Student: Let's start with the two sequences. The target is an anti-sigma factor from Actinomycetes, possibly only one domain of it: MRRLLLGLLLGALVLTSCSDPAPTEQQTQSSGQSDQQFPDVVEVVAGRAEDGTFTFDVTMSSPYDTPERYADGWRILGPDEEVYAEMTLDHDHAAEQPFTRTQTGVEIPDGVTSVVVEGRDLENGYGGGTQTVDLPTG
The starting binder is a 67-residue minibinder: QYEQYMDDINYMIKYARDPEAFRRFMRRILERERREGRLNPELRRLFEEGYERYLREYEEELRRRGQ

Predicted complex (target, then binder):
């Protein structure tokens, strides 16, 4: 009786531990909960230059910045996620949060009325909070 | 363009940990501009003068800490 029950239970348990050690989430990684993995774009002001190109003043929040790992840029996305431009940031902003930088000379096709700005982290790539901004009419 | 590099230089003057950190930052930018055909003597001077200012601030800070 007990040996047969143990056999059946062990059989079922063996299936669970049977090494299909399908990795049950062995360890939930909680270490990222308070750590931001991507910058947040918190404000964008779009302008238009006389040559017809666009200017973007982009404010980002990356309080996690260190000299070794930081928000390292952004991209300007159109409808259907078309990439119109990318920006590179050349250092951390650990001592300046939030921070604002300017991208100029961005060419955007006629007929596009708004874009999305998405930040980039040096290690994790594009992600985080975005901003949709209406383009000034020319 | 140079205005944004000047802002970057001013940040690094205040906040770079040591001279090697400033040199890595400077090299990263100057090498990129050279590869893309935009490096000129004025840009090189901008960063070199920034580094000289950094070194003065850094050495002064070391004296303060050594006290």
């Amino acid at each position: 009786m007990r040996r047969l029950l143990l056999g059946l239970l062990l059989g079922a348990l063996v299936l669970t531990s049977c090494s299909d050690p399908a990795p049950t989430e062995q360890q939930t990684q909680s270490s990222g909960q308070s750590d931001q993995q991507f910058p947040d774009v918190v404000e964008v002001v779009a302008g238009r230059a006389e040559d017809g190109t666009f200017t973007f003043d982009v404010t980002m929040s990356s309080p996690y910045d260190t000299p070794e790992r930081y928000a390292d840029g952004w991209r300007i996305l159109g409808p259907d996620e078309e990439v119109y431009a990318e920006m590179t940031l050349d250092h951390d902003h650990a001592a300046e949060q939030p921070f604002t930088r300017t991208q100029t000379g961005v060419e955007i096709p006629d007929g596009v009325t708004s874009v999305v700005v998405e930040g980039r982290d040096l290690e994790n790539g594009y992600g985080g909070g975005t901003q949709t901004v209406d383009l000034p009419t020319g | 363009q140079y205005e944004q590099y000047m802002d970057d230089i001013n940040y690094m003057i205040k906040y770079a940990r040591d001279p090697e950190a400033f040199r890595r930052f400077m090299r990263r930018i100057l090498e990129r501009e050279r590869r893309e055909g935009r490096l000129n003597p004025e840009l090189r001077r901008l960063f070199e003068e920034g580094y000289e200012r950094y070194l003065r601030e850094y050495e002064e800070e070391l004296r303060r800490r050594g006290q």
Where do they meet?

Tutor: On the target, at a run of loops holding Pro67, Glu68, Tyr70 and Asp90 through Glu96, plus Met87, Thr88 and Arg101 on neighbouring strands. Several of these are acidic. The binder's first two helices face them. Tyr11 on helix 1 is the busiest residue, touching the target's His91, Asp92, His93 and Ala95. On helix 2, Arg28 and Arg32 both reach the target's Asp90.

Student: How do we know any of this?

Tutor: By computation alone. The structures are modelled, and so is each verdict on whether an edit helps, hurts or leaves binding unchanged. Nothing here was measured.

Student: Trial 1 is tyrosine 15 to glutamate, on helix 1. The tyrosine rests against the target's Ala95. Could you give me your best estimate of whether the edit strengthens, weakens or preserves binding?

Tutor: Weakens, by this estimate, and plainly; the working design stays as it was. Glu15 still meets Ala95, but the binder's Asp8 loses its salt bridge with the target's Arg101. Probably the tyrosine's broad aromatic ring is missed.

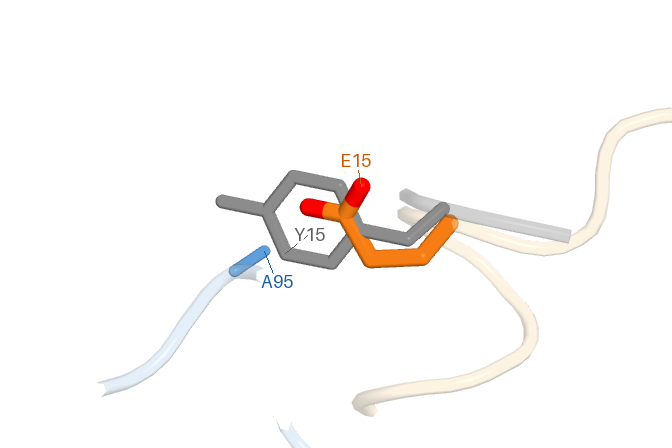
Tyrosine 15 to glutamate beside the target's Ala95, with the old side chain gray, the new one orange and the target blue. The close-ups each come from a single predicted structure, whose polar contacts are dashed; some don't hold up in repeat predictions, and the text doesn't count them.

Student: Trial 2 is arginine 28 to methionine, on helix 2. The arginine hydrogen-bonds to the backbone of the target's Asp90. What is the net effect on binding?

Tutor: A large net loss in predicted binding, so the edit is dropped. The model can't place Met28 reliably. Methionine has no charge and can't replace the arginine's hydrogen bond, a likely handicap beside an aspartate.

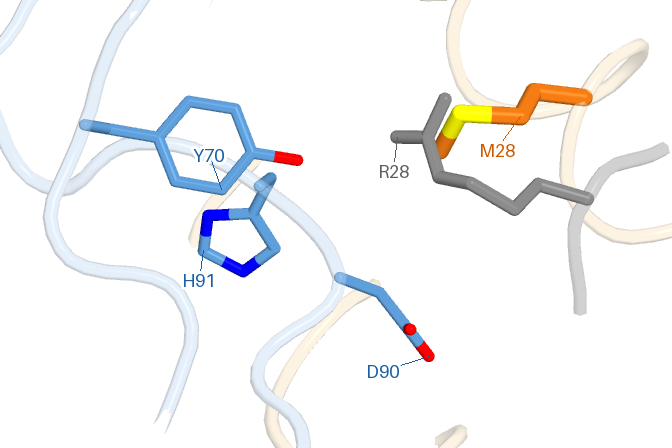
Arginine 28 to methionine, with the target's Tyr70, Asp90 and His91.

Student: Trial 3 is isoleucine 29 to leucine, also on helix 2, where the isoleucine lies against the target's Asp90. Does that make the association less stable?

Tutor: Yes, much less stable, by prediction. The working design keeps Ile29. Leu29 still lies against Asp90, and the two side chains match in size and polarity, so the contacts don't explain the drop. A difference in branching is all that's left to suspect.

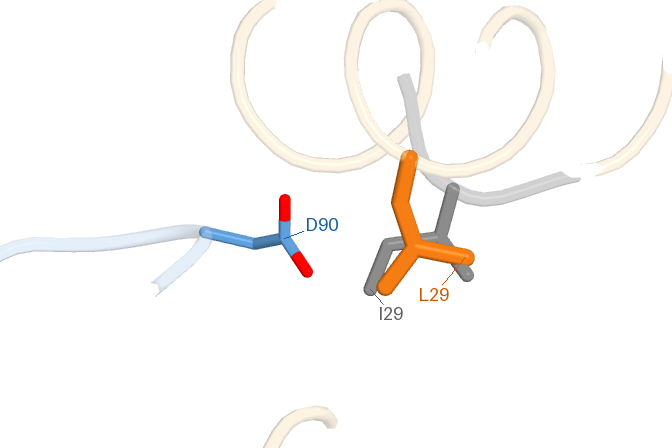
Isoleucine 29 to leucine, next to the target's Asp90.

Student: Trial 4 is phenylalanine 25 to tyrosine, on helix 2. The phenylalanine sits against the target's His91. Does the edit raise, lower or preserve binding?

Tutor: Lowers it, and by a lot, in the prediction; Phe25 stays. The new ring has no dependable position in the model. Tyrosine is phenylalanine plus a hydroxyl, so perhaps this spot tolerates added polarity poorly.

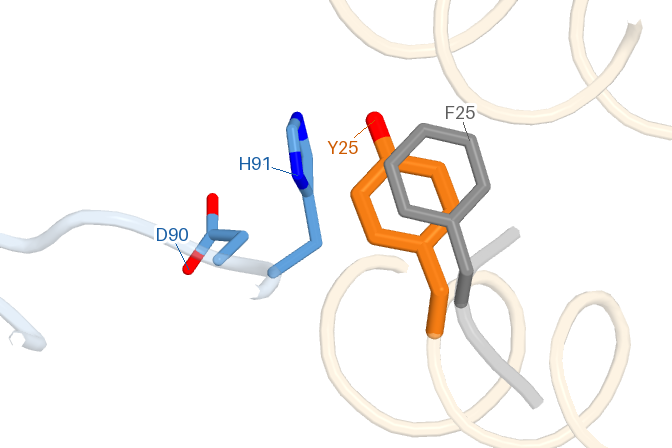
Phenylalanine 25 to tyrosine, near the target's Asp90 and His91.

Student: Trial 5 is tyrosine 11 to histidine, at that busy position on helix 1. Besides its packing, the tyrosine hydrogen-bonds to the target's Asp92 and to the backbone of Ala94 and Ala95. What's your best estimate: stronger, weaker or the same?

Tutor: Much weaker, by this estimate, and the tyrosine is kept. The model gives His11 no trustworthy placement. Histidine is smaller and lacks the hydroxyl, so it probably can't cover the same surface or keep the same hydrogen bonds.

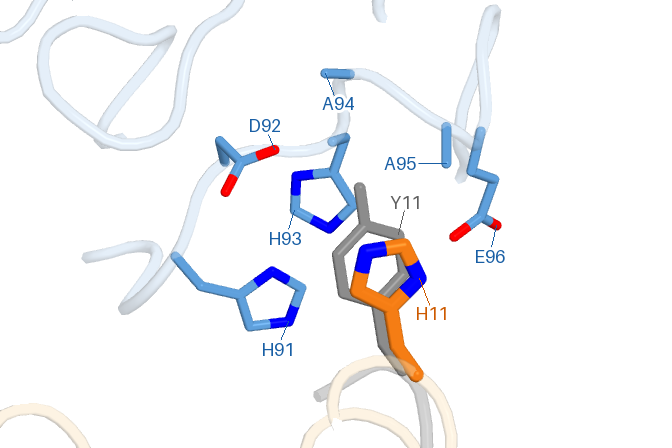
Tyrosine 11 to histidine, laid onto the earlier design's pose, with the target's His91 through Glu96.

Student: Trial 6 returns to position 25 with phenylalanine 25 to asparagine. The old residue is still the phenylalanine against the target's His91. What is the net effect?

Tutor: A large net loss, as predicted, so Phe25 remains. Asn25 can't be positioned with confidence either. Asparagine is small and polar, and a polar group again looks unwelcome here.

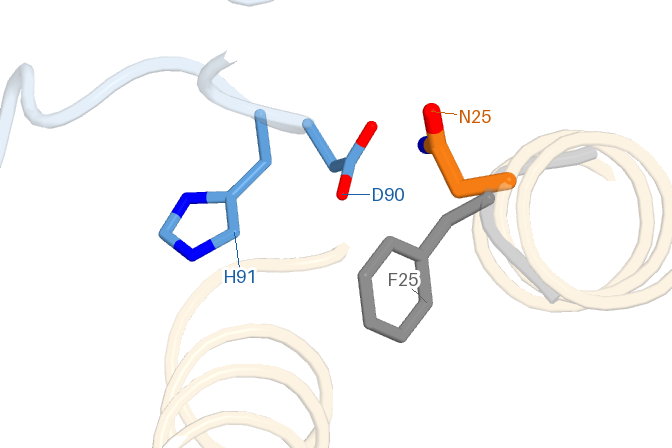
Phenylalanine 25 to asparagine, laid onto the earlier design's pose, near the target's Asp90 and His91.

Student: Trial 7 combines three edits: tyrosine 11 to valine, arginine 28 to histidine and arginine 32 to glutamine. The old residues are the busy tyrosine, the arginine bonded to Asp90's backbone, and a second arginine in a salt bridge with Asp90. Is the association less stable?

Tutor: Yes, far less stable in the prediction, and none of the three is carried forward. All of the new side chains are left without a reliable position. Together they give up a large aromatic and much of the positive charge facing Asp90, but the trial can't say which loss matters most.

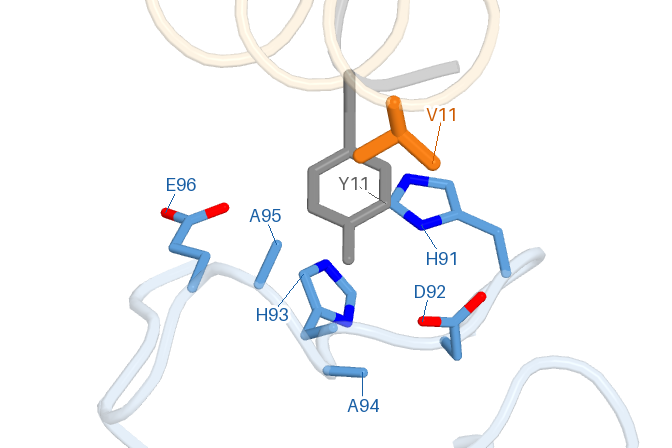
Tyrosine 11 to valine, laid onto the earlier design's pose, with the target's His91 through Glu96.

Student: Trial 8 is phenylalanine 25 to valine. The phenylalanine still touches the target's His91. Does this raise, lower or preserve binding?

Tutor: Raises it, by prediction, and the gain is a plain one. Val25 joins the working design. It still rests against His91, so the contact list barely changes. Valine is smaller but stays nonpolar, unlike the tyrosine and asparagine tried here, and that may be what the position asks for.

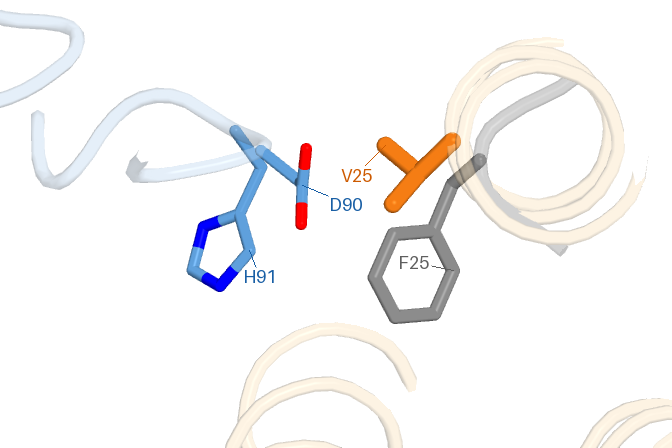
Phenylalanine 25 to valine, near the target's Asp90 and His91.

Student: Trial 9 is arginine 24 to tyrosine, on helix 2. That arginine has no lasting contact with the target. Your best estimate?

Tutor: Much weaker, by this estimate, so Arg24 stays. Tyr24 doesn't reach the target either, and the binder's Tyr11 even gains a hydrogen bond to the backbone of Asp92. The contacts don't account for the loss.

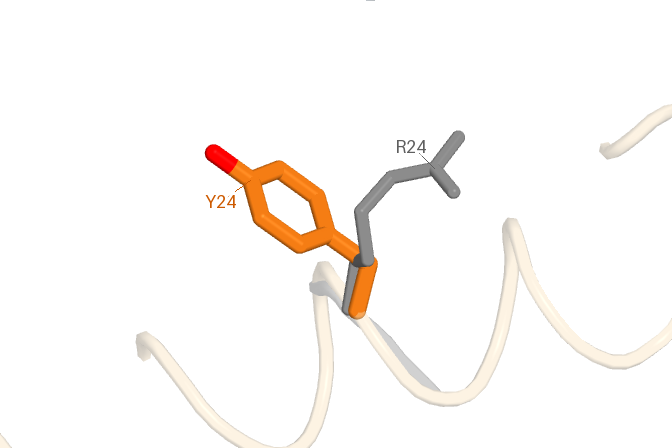
Arginine 24 to tyrosine, the old binder laid onto the new pose, with no target residue close enough to draw.

Student: Trial 10 has three edits on helix 2: arginine 24 to histidine, isoleucine 29 to threonine and arginine 32 to tyrosine. Arg24 touches nothing on the target, Ile29 lies against Asp90, and Arg32 forms a salt bridge with Asp90. What is the net effect?

Tutor: A large net loss in predicted binding; all three are set aside. The model is unsure where any of the new side chains goes. Losing Arg32's charge opposite Asp90 is a likely contributor, but the edits came together and can't be separated.

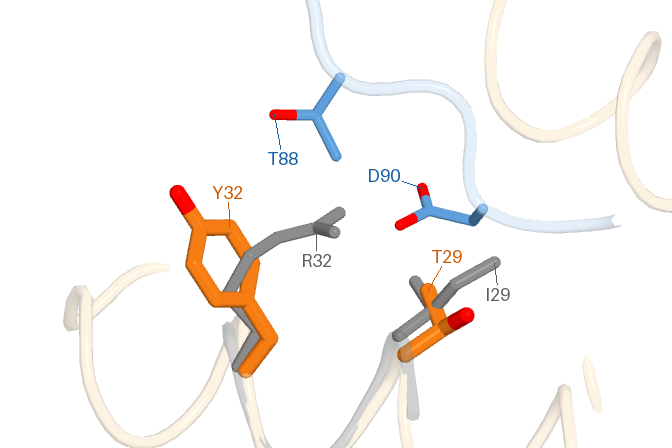
Isoleucine 29 to threonine and arginine 32 to tyrosine, laid onto the earlier design's pose, with the target's Thr88 and Asp90.

Student: Trial 11 is tyrosine 15 to aspartate. The tyrosine sits against the target's Ala95. Does the edit make the association less stable?

Tutor: Yes, much less stable, according to the prediction. Tyr15 is retained. Asp15 only grazes Ala95, and the binder's Tyr11 loses its packing against Asp92. Aspartate is short and charged, so it probably can't fill in for an aromatic ring.

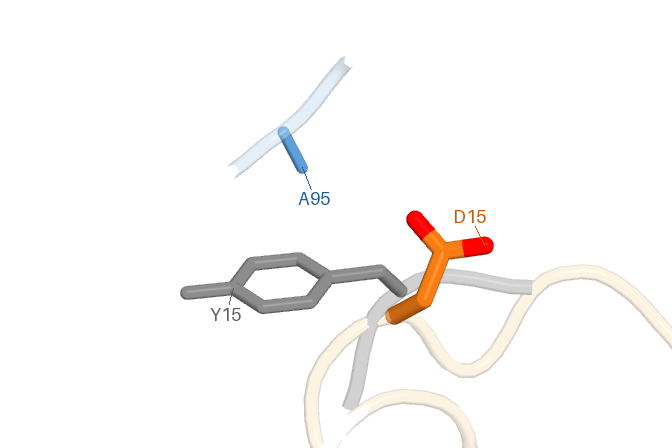
Tyrosine 15 to aspartate, beside the target's Ala95.

Student: Trial 12 is alanine 21 to glutamate, near the start of helix 2. The alanine makes no lasting contact with the target. Raise, lower or preserve?

Tutor: Raises it, plainly, in the prediction, and Glu21 enters the working design. The surprise is that Glu21 sits close to the target's Asp92, a like charge that should not help by itself. Meanwhile the binder's Tyr11 and Tyr15 both gain packing against the target's Glu96. That may be where the benefit lies, though the link is uncertain.

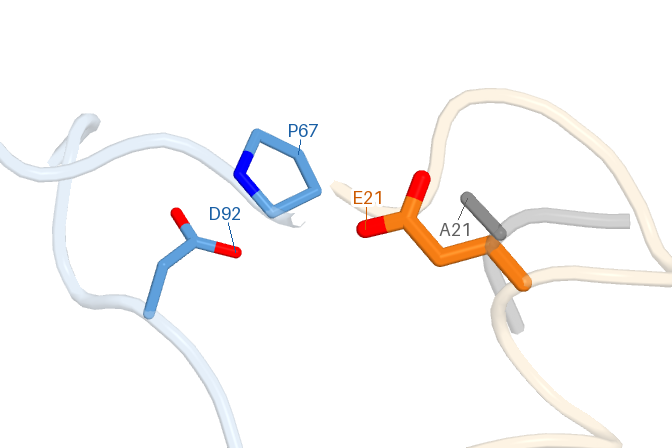
Alanine 21 to glutamate, near the target's Pro67 and Asp92.

Student: Trial 13 is tyrosine 15 to methionine. In the working design the tyrosine now touches the target's Ala95 and Glu96 and hydrogen-bonds to Glu96. Your best estimate?

Tutor: Much weaker, by this estimate; the tyrosine stays. Met15 keeps Ala95 but loses Glu96, and Tyr11 loses its packing there too, despite a new hydrogen bond to the backbone of Asp92. Methionine is nonpolar and fairly large, so bulk alone doesn't seem to be enough. It has neither the ring nor the hydroxyl.

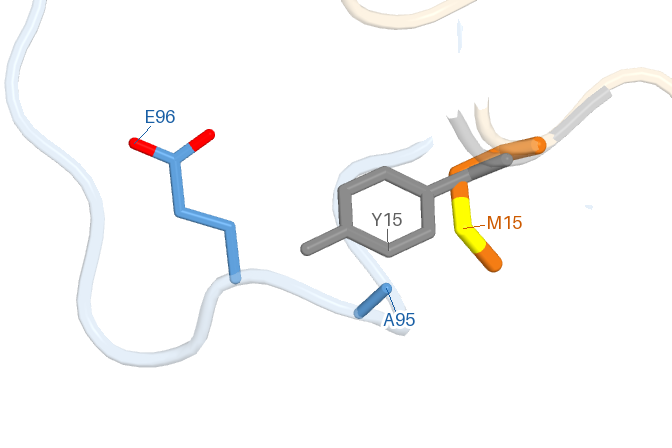
Tyrosine 15 to methionine, with the target's Ala95 and Glu96.

Student: Trial 14 brings in three lysines: glutamine 4 to lysine, tyrosine 11 to lysine and isoleucine 29 to lysine. Gln4 touches the target's Met87 and hydrogen-bonds to the backbone of Thr102. Tyr11 spans His91 to Glu96, and Ile29 lies against Asp90. What is the net effect?

Tutor: A large net loss, by prediction, and no lysine is kept. None of them settles into a dependable position. Positive charge near acidic residues sounds attractive, but it probably doesn't repay the loss of Tyr11's aromatic surface. The trial can't divide the blame.

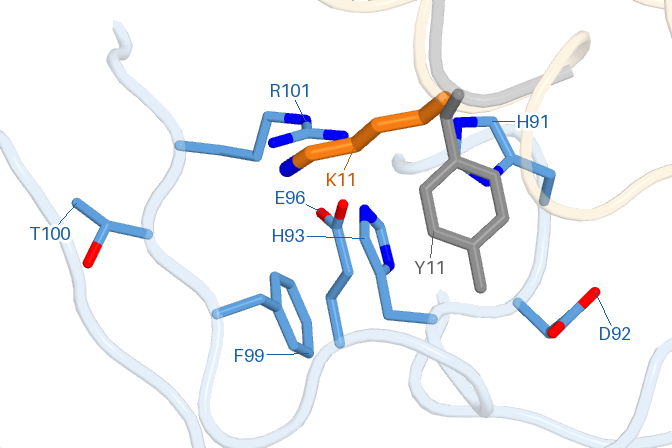
Tyrosine 11 to lysine, laid onto the earlier design's pose, with target residues including His91, Asp92, His93 and Glu96.

Student: Trial 15 joins tyrosine 15 to lysine, valine 25 to proline and arginine 44 to glutamate. Tyr15 touches Ala95 and Glu96, Val25 touches His91, and Arg44, on helix 3, touches nothing on the target. Is the association less stable?

Tutor: Yes, much less stable in the prediction, so all three are rejected. The binder shifts to a different pose, and none of the three new residues holds on to the target. Proline is a known helix breaker and a reasonable suspect, but this trial doesn't isolate it.

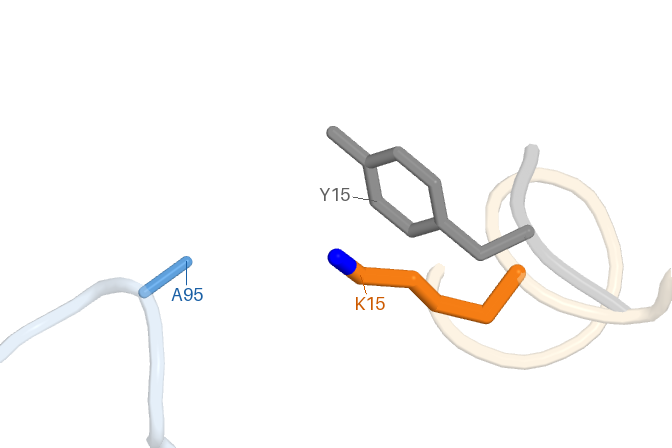
Tyrosine 15 to lysine, the old binder laid onto the new pose, with the target's Ala95.

Student: Trial 16 is glutamate 36 to alanine, at the far end of helix 2. The glutamate has no lasting contact with the target. Raise, lower or preserve?

Tutor: Preserves it, as far as the prediction can tell, and the working design keeps Glu36. Ala36 makes no contact either, which fits a position away from the interface.

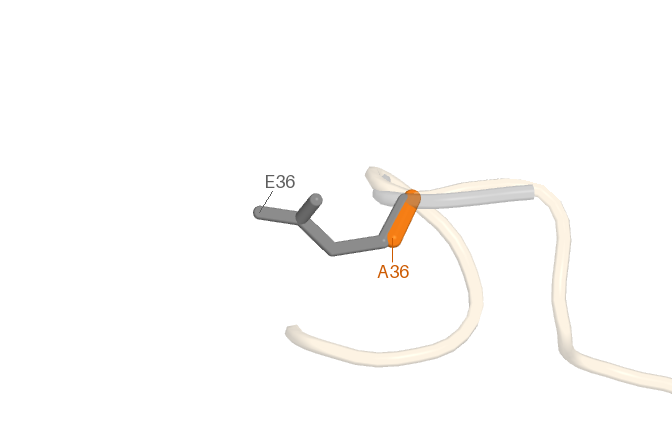
Glutamate 36 to alanine, the old binder laid onto the new pose, with no target residue close enough to draw.

Student: Trial 17 pairs aspartate 7 to glutamate with tyrosine 15 to arginine and arginine 28 to serine. Asp7 just brushes the target's Arg101, Tyr15 holds Ala95 and Glu96, and Arg28 packs against Asp90 and hydrogen-bonds to its backbone. Your best estimate?

Tutor: Much weaker, by this estimate, and nothing is carried forward. Glu7 does gain a salt bridge with Arg101, and Ser28 still hydrogen-bonds to Asp90. But Arg15 keeps only Ala95, and Tyr11 loses its packing on Glu96. The new salt bridge evidently doesn't make up for the rest, whichever edit costs most.

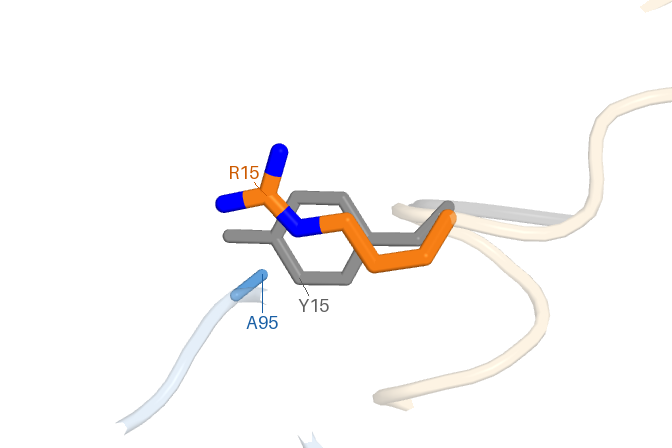
Tyrosine 15 to arginine, the old binder laid onto the new pose, with the target's Ala95.

Student: Trial 18 combines isoleucine 9 to leucine on helix 1 with glutamate 31 to arginine and arginine 34 to glycine on helix 2. None of the old residues has a lasting contact with the target. What is the net effect?

Tutor: A plain net gain in predicted binding, and all three join the working design. The new residues don't touch the target either, but the binder's Arg32 now also packs against Thr88. The contacts don't show which edit helps, or whether they need each other.

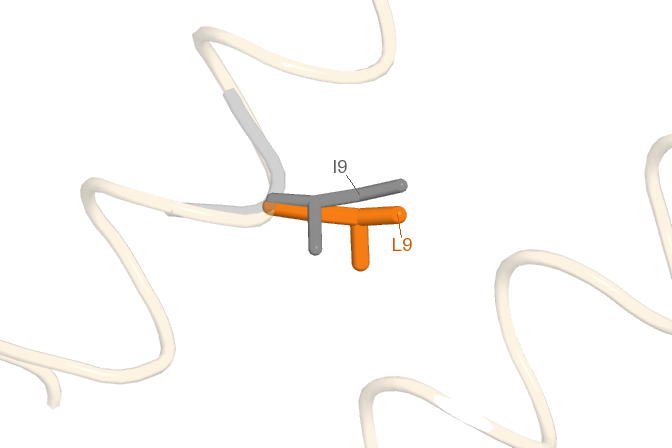
Isoleucine 9 to leucine, with no target residue close enough to draw.

Student: So which design comes out best?

Tutor: The one from this last trial. It carries leucine 9, glutamate 21, valine 25, arginine 31 and glycine 34, and is predicted to bind far better than the start: QYEQYMDDLNYMIKYARDPEEFRRVMRRILRREGREGRLNPELRRLFEEGYERYLREYEEELRRRGQ
Its modelled interface is confident, though whether it really binds is unknown. Arg17, in the loop between the first two helices, pairs with the target's Glu68, and Arg28 also reaches Tyr70.

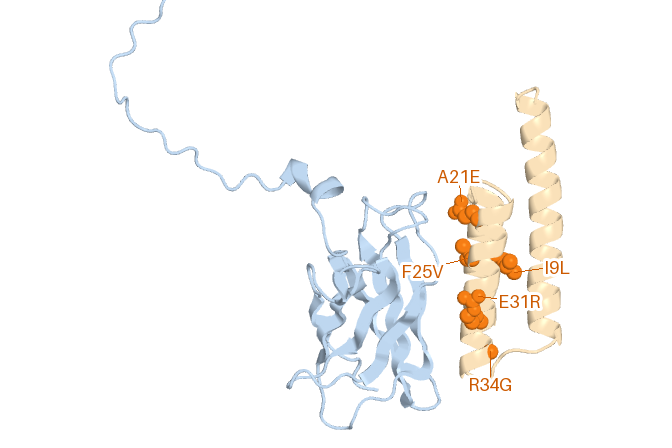
The whole final complex, with the target pale blue, the binder pale orange and the side chains that differ from the start as orange spheres.

Student: What does this target want from a binder, then?

Tutor: The predictions favor tyrosine at 11 and 15, set against the stretch from His91 to Glu96. At 15, glutamate, aspartate and methionine each lose on their own. At 11, histidine does too, while valine and lysine failed only in combinations. Position 25, facing His91, favors a modest nonpolar side chain: valine beats phenylalanine, and tyrosine and asparagine do badly.

Student: And around Asp90?

Tutor: Keep arginine at 28, where methionine alone is costly. Arginine at 32 also looks worth keeping for its salt bridge, though it was only ever changed alongside other residues. Keep isoleucine at 29, since even leucine is predicted to hurt.

Student: What about positions that don't touch the target?

Tutor: Don't assume they're free. Position 36 accepts alanine, but tyrosine at 24 is costly for no visible reason. Glutamate at 21 helps despite its acidic neighbour, and the gain from 9, 31 and 34 belongs to the three together. Above all, avoid trading the tyrosines at the center for charge, or putting polar groups at 25.